Substitutions in a nanobody against polyketide cyclase

The target is polyketide cyclase from an unclassified Campylobacter: MATCTTTSKINCDIKRVWQVVTSFKECVWRSDLKETKILDETHFVEISKNSRQTNFKITLCKPYERLELEIENESIKGSWIGNFKEENSQTILNFTENIKPKNIFLAPILYFYLKKQQNLYISDLKRALNC

The starting nanobody, numbered sequentially along its chain, is: QVQLQESGGGLVQAGGSLRLSCAASGRTFSLAAMGWFRQAPGKEREFVATVSLNTGRTVYADFVKGRFTLSRDNAKNMVYLQMNSLKPEDTAVYYCGAGNIAPLGSDEDYYYYWGQGTQVTVSS

This is the structural model for those sequences.
Amino acid sequence: MATCTTTSKINCDIKRVWQVVTSFKECVWRSDLKETKILDETHFVEISKNSRQTNFKITLCKPYERLELEIENESIKGSWIGNFKEENSQTILNFTENIKPKNIFLAPILYFYLKKQQNLYISDLKRALNC
Amino acid sequence: QVQLQESGGGLVQAGGSLRLSCAASGRTFSLAAMGWFRQAPGKEREFVATVSLNTGRTVYADFVKGRFTLSRDNAKNMVYLQMNSLKPEDTAVYYCGAGNIAPLGSDEDYYYYWGQGTQVTVSS
Repeated sequence: MATCTTTSKINCDIKRVWQVVTSFKECVWRSDLKETKILDETHFVEISKNSRQTNFKITLCKPYERLELEIENESIKGSWIGNFKEENSQTILNFTENIKPKNIFLAPILYFYLKKQQNLYISDLKRALNC
Repeated sequence: QVQLQESGGGLVQAGGSLRLSCAASGRTFSLAAMGWFRQAPGKEREFVATVSLNTGRTVYADFVKGRFTLSRDNAKNMVYLQMNSLKPEDTAVYYCGAGNIAPLGSDEDYYYYWGQGTQVTVSS
């Protein structure tokens, strides 16, 4: 089990940030994705540029406060938790991933990959918001 | 960058019918839900009905009790609220809301974009 938490401050109001994070259909702003497929109201699939498919389930949605997802692909299973708070017209993000490798030999490198992926996500998000 | 335009409001006698329309324009690809809220004078805005743009599933407020039917036309980016058996208590400004959150919600916080509203007046 690897736990990776990132805290970031975004110089945008919380409603703009929330809209981008929850627009799962729209993946152009994500530099690591080529496609997103919506399966139903709580399930979607991300297809990475290297064609890896990752399944997501929305398990909690409290607008402008908290979003929880289950994550699963061939290599990993776990959860993503996003907490959102507005302060002085800026948004404070706290994103946590709790990921279990399906192959024990992945465990030593898993935290490094999760940290890199979280950093990429935040960078893409800031670029998409342009604020 | 989504704009919503309501139409179809007006004055009608109790027992009558009206059909409200909401047209979405702009960057509508990411929208996952569209719905109707209403606000009577001196009252809070309240949920009426919503529909998933992904699945077509609808949710109605309890007071609707089968009198209203919400439908969608994804090709035209339109939703319609057919209101039948109207009562004076239905008098309000009706607002169209749209959001990108896939799970449907009756809280107005689920809807980021809003129209200007259309007045519905039901006389006794």

All structures and outcomes here are computed predictions, and none has been tested experimentally.

The predicted grip of the L104I variant on the target neither tightens nor loosens. Leucine and isoleucine at this CDR3 position both only graze target E41, so the change in branching probably has little to act on. The starting design is kept.

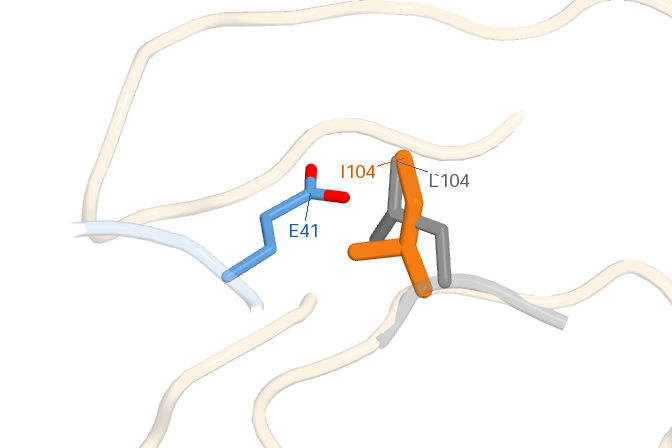
L104I beside target E41, with the old side chain in gray, the new one in orange and the target residue in blue. Only one of the repeated predictions is pictured each time, with dashes for its possible hydrogen bonds; the description keeps to bonds found in a majority of the models.

For the binder in complex with the target, F29A+N54D is predicted to enhance affinity. In CDR1, F29 lies against target K25, whereas A29 meets target E26. In CDR2, the hydrogen bond from N54 to target K25 becomes a salt bridge from D54, which also touches target I38. Binder R27 loses its salt bridge to target E26. The new charge pair is a plausible source of the gain, but neither substitution is tried alone. Both are carried forward.

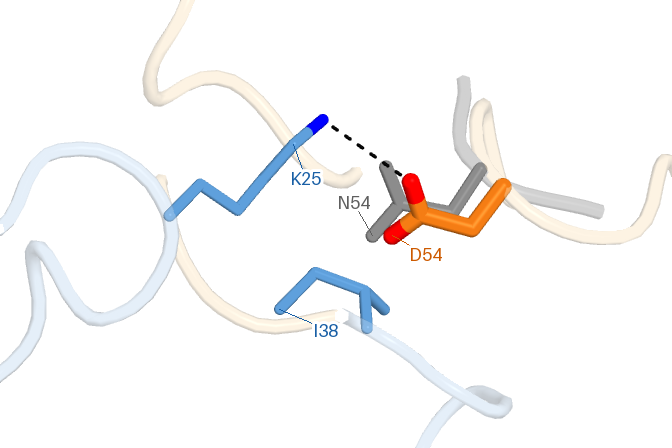
N54D with target K25 and I38.

In this model, N100S appears to leave the nanobody worse at binding. N100 in CDR3 hydrogen-bonds to target S23 and the backbone of target Q19 while resting on target T22. Serine instead bonds to T22 and rests on S23, and binder A29 loses contact with target E26. The shorter side chain probably cannot span the same polar partners, and N100 stays.

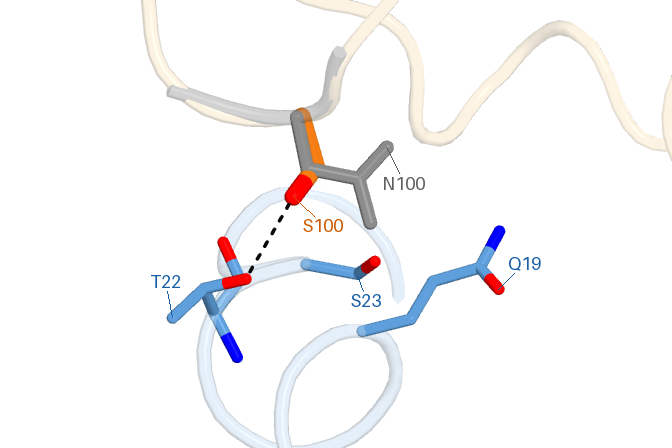
N100S with target Q19, T22 and S23.

Variant L104Q is predicted to preserve affinity. Leucine only brushes target T42 and C61, and glutamine only T42, suggesting that polarity matters little at this peripheral position. L104 is retained.

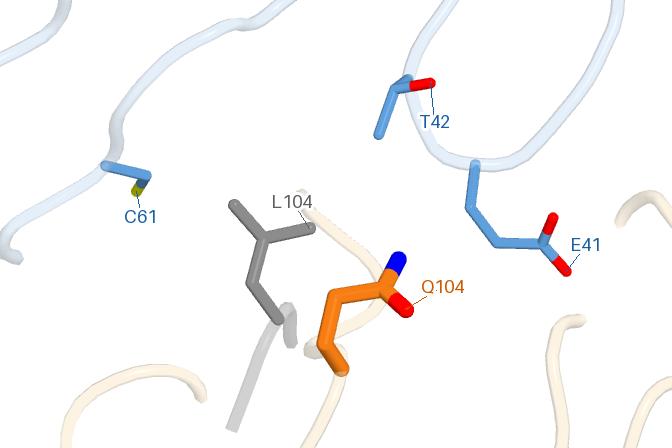
L104Q with target E41, T42 and C61.

Predicted affinity after N100D stands far below that of the best design so far. The variant cannot be placed reliably on the target, so its contacts are unknown. Aspartate lacks the amide group that can donate a hydrogen bond to the backbone of target Q19, and it may bring an unpaired charge into the interface. The substitution is dropped.

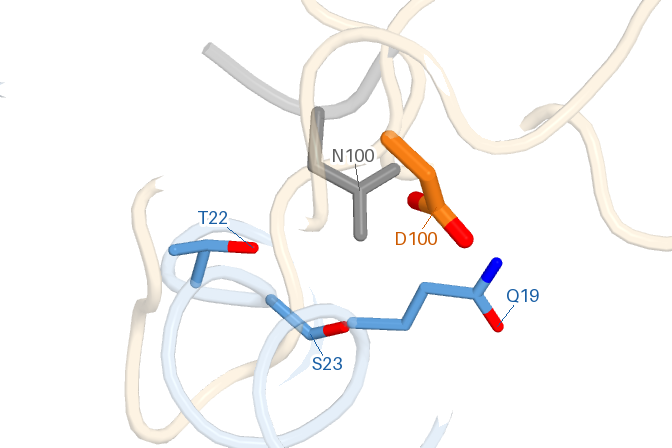
N100D laid onto the earlier design's pose, with target Q19, T22 and S23.

Incorporating A29L+Y110R is expected to reduce affinity sharply. Beforehand, A29 touches target E26, and Y110 in CDR3 lies on target C61 and P63 and hydrogen-bonds to the C61 backbone. No dependable bound structure emerges afterward. Arginine may suit this largely nonpolar patch poorly, but its effect cannot be separated from that of L29. Neither is kept.

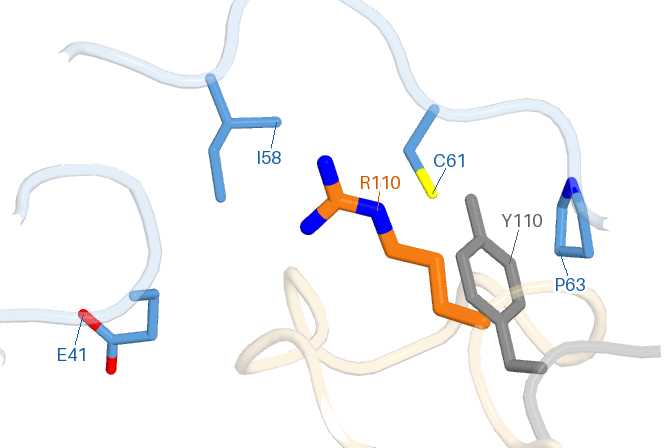
Y110R with target E41, I58, C61 and P63.

The modelled grip of the Y110F variant is about unchanged. Phenylalanine still covers target C61 and P63 but gives up the hydrogen bond, which suggests that the tyrosine hydroxyl is dispensable. Elsewhere, binder D54 gains packing against target K25 and binder I101 leaves target C61. Y110 remains.

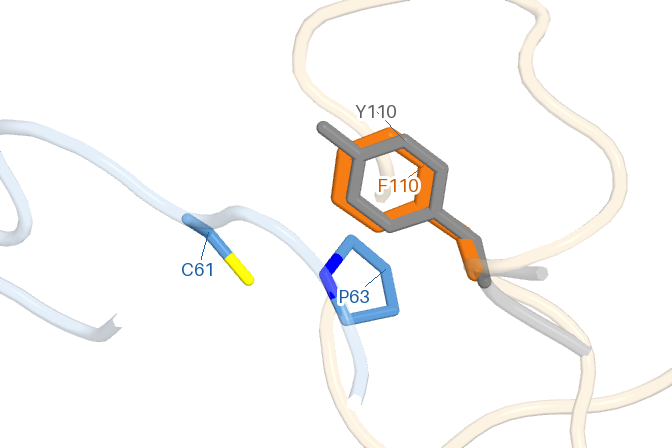
Y110F with target C61 and P63.

In the modelled complex, S52L is a strongly affinity-reducing change. The small S52 in CDR2 sits against target E41, and the leucine variant has no trustworthy placement. A bulky nonpolar group may crowd the glutamate, although no contacts are available to confirm this. Serine is kept.

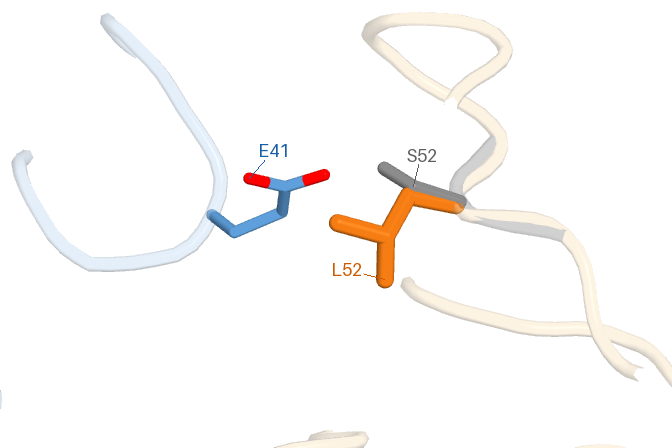
S52L laid onto the earlier design's pose, with target E41.

In this model, I101Y appears to make the nanobody a weaker binder. I101 in CDR3 contacts target T22, F24 and C61, of which tyrosine keeps only F24. Binder N100 also loses its packing against target T22, and binder A29 against target E26. The larger ring probably fits this space less well than the compact isoleucine, which stays.

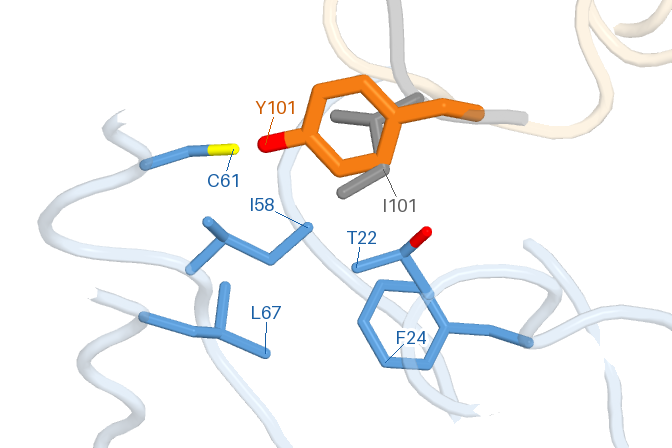
I101Y with target T22, F24, I58, C61 and L67.

Variant A102L is predicted to be affinity-enhancing. Alanine at this CDR3 position reaches only target E41, whereas leucine also reaches target F24, I38 and I58, apparently filling a hydrophobic pocket. Among other shifts, binder R27 regains its salt bridge with target E26, binder I101 meets target W18, and binder N100 and I101 stop packing against target T22. A102L joins F29A+N54D in the best design so far.

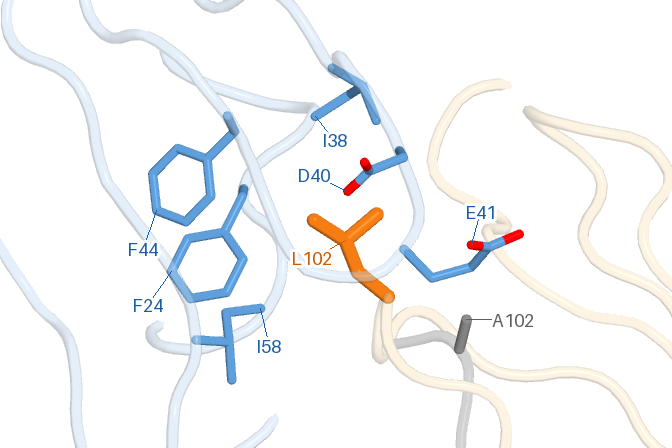
A102L with target F24, I38, D40, E41, F44 and I58.

Computed affinity after L102N stands below that of the best design so far. Asparagine loses the contacts with target F24, I38 and I58 and scarcely reaches target E41, while neighboring CDR3 contacts rearrange. Because asparagine is close to leucine in size, the result suggests that the pocket needs nonpolar surface as well as volume. L102 is retained.

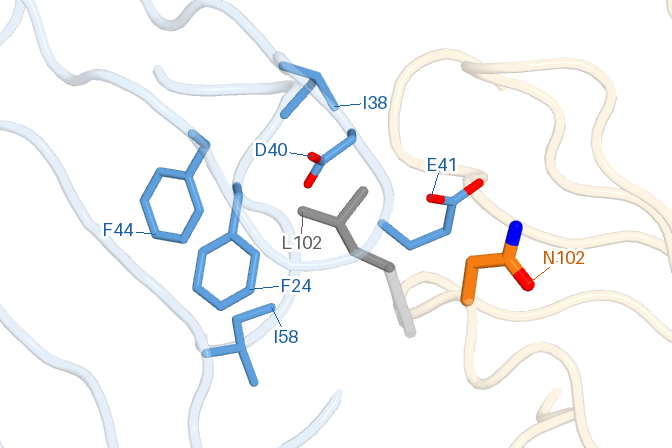
L102N with target F24, I38, D40, E41, F44 and I58.

Incorporating D54E is not expected to alter affinity appreciably. Glutamate preserves both the salt bridge to target K25 and the contact with target I38, and adds packing against K25. The flexible lysine seems to accept an acid of either length. D54 stays.

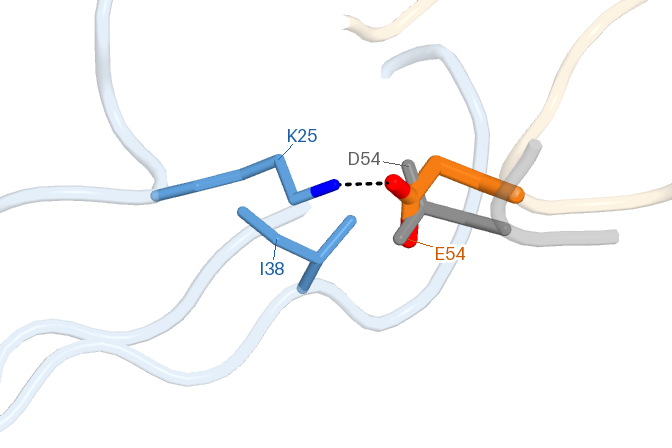
D54E with target K25 and I38.

The predicted grip of the P103L variant on the target tightens. Proline at this CDR3 position touches target I58, and leucine covers both I58 and target C61. Binder Y110 also gains packing against C61 and binder L104 against target E41, although a few contacts go, including a hydrogen bond from binder Y112 to target W18. Leucine probably extends the hydrophobic contact beside binder L102, and removing proline may let the loop settle differently. P103L is carried forward.

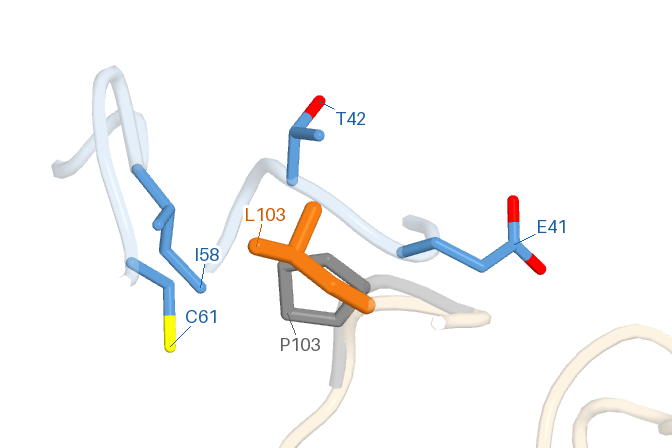
P103L with target E41, T42, I58 and C61.

For the bound nanobody, Y110L is predicted to be affinity-neutral. Leucine keeps the contact with target P63 but loses both the packing and the backbone hydrogen bond at target C61. Together with Y110F, this suggests that nonpolar cover of P63 is sufficient here. The substitution is not adopted.

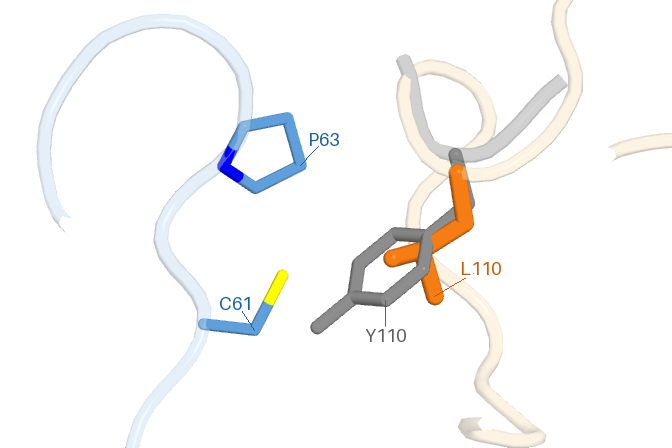
Y110L with target C61 and P63.

In this model, T55Q+L103H appears to leave the nanobody far worse at binding. T55 in CDR2 lies against target D40 and E41 and hydrogen-bonds to E41, whereas glutamine bonds to the backbone of target I38 and L39. H103 gives up target I58 and C61 and only skims E41. Binder S52 also loses its hydrogen bond and packing with E41. A polar and a hydrophobic site are thus disturbed together, and either or both could explain the loss. The pair is discarded.

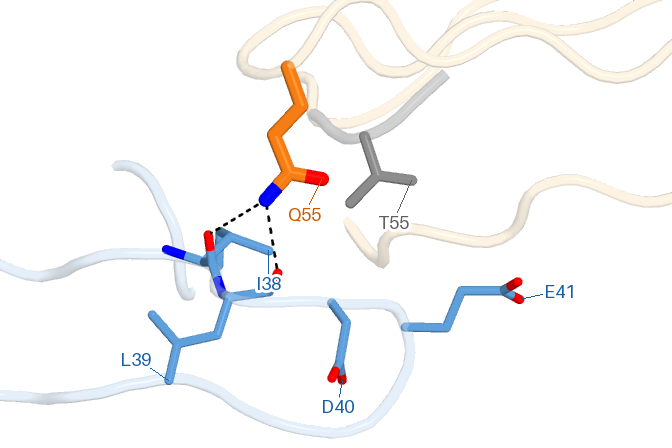
T55Q with target I38, L39, D40 and E41.

Variant L31Y+T55H is predicted to lower affinity greatly. The backbone of L31 in CDR1 hydrogen-bonds to target K25, but Y31 makes no lasting contact. H55 keeps target D40 and loses target E41, as does binder S52 in the case of E41. Both designs that enlarge residue 55 therefore disrupt contacts around this glutamate, though neither isolates that substitution. L31 and T55 remain.

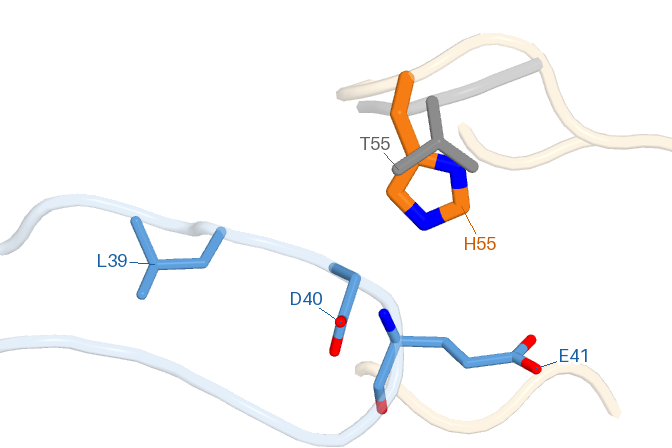
T55H with target L39, D40 and E41.

Predicted affinity after Y112E stands level with that of the best design so far. Y112 in CDR3 rests on target K15 and Q19, and glutamate keeps only Q19, forming no salt bridge with the lysine. A new backbone hydrogen bond between binder L103 and target E41 may offset the lost contact. Y112 is kept.

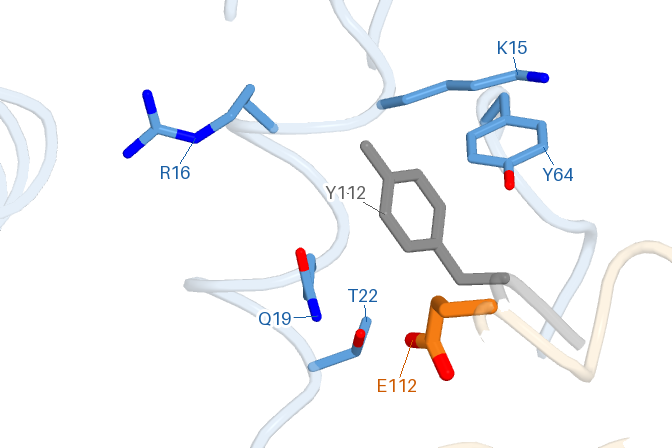
Y112E with target K15, R16, Q19, T22 and Y64.

Incorporating S30G is expected to leave affinity about the same. Serine and glycine at this CDR1 position both make only marginal contact with target K25 and E26, so the side chain probably contributes little. S30 stays.

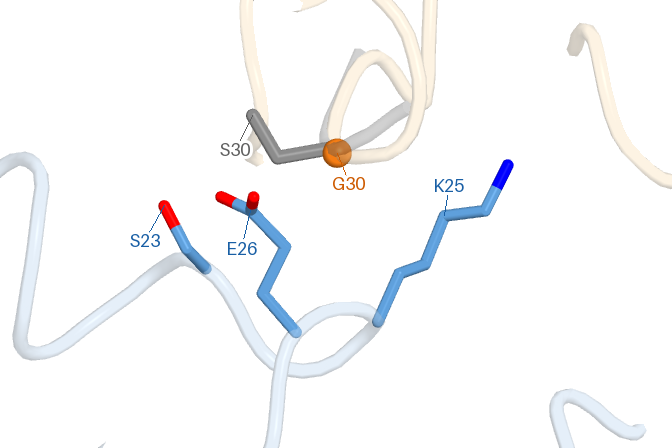
S30G with target S23, K25 and E26.

The best design overall is F29A+N54D+A102L+P103L, which has a confidently modelled interface and is predicted to bind far better than the starting nanobody: QVQLQESGGGLVQAGGSLRLSCAASGRTASLAAMGWFRQAPGKEREFVATVSLDTGRTVYADFVKGRFTLSRDNAKNMVYLQMNSLKPEDTAVYYCGAGNILLLGSDEDYYYYWGQGTQVTVSS

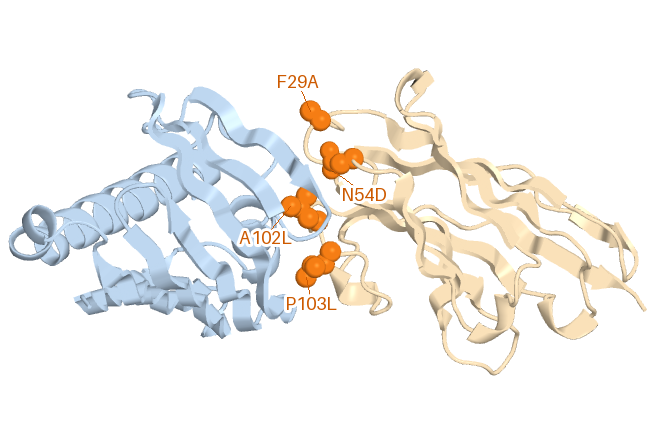
The final complex, with the target in pale blue, the binder in pale orange and the side chains that differ from the start as orange spheres.

The predictions favor a binder with aliphatic side chains at CDR3 positions 101 to 103. I101 lies on target W18 and C61, L102 fills the space among target F24, I38, F44 and I58, and L103 covers target I58 and C61. Around this core, they favor asparagine at binder position 100 near target S23, and an acid of either length at position 54 facing target K25, although the gain from D54 is seen only together with F29A. Target E41 appears best served by the small hydroxyl-bearing binder residues S52 and T55, alongside a salt bridge from binder R57.

Binder positions 30, 104 and 112 tolerate the substitutions tried without predicted gain, and position 110 accepts phenylalanine or leucine over target P63. The predictions disfavor serine and especially aspartate at 100, tyrosine at 101, asparagine at 102 and leucine at 52. Larger residues at 55, histidine at 103, arginine at 110, tyrosine at 31 and leucine at 29 also warrant caution, though the evidence against them comes only from paired substitutions.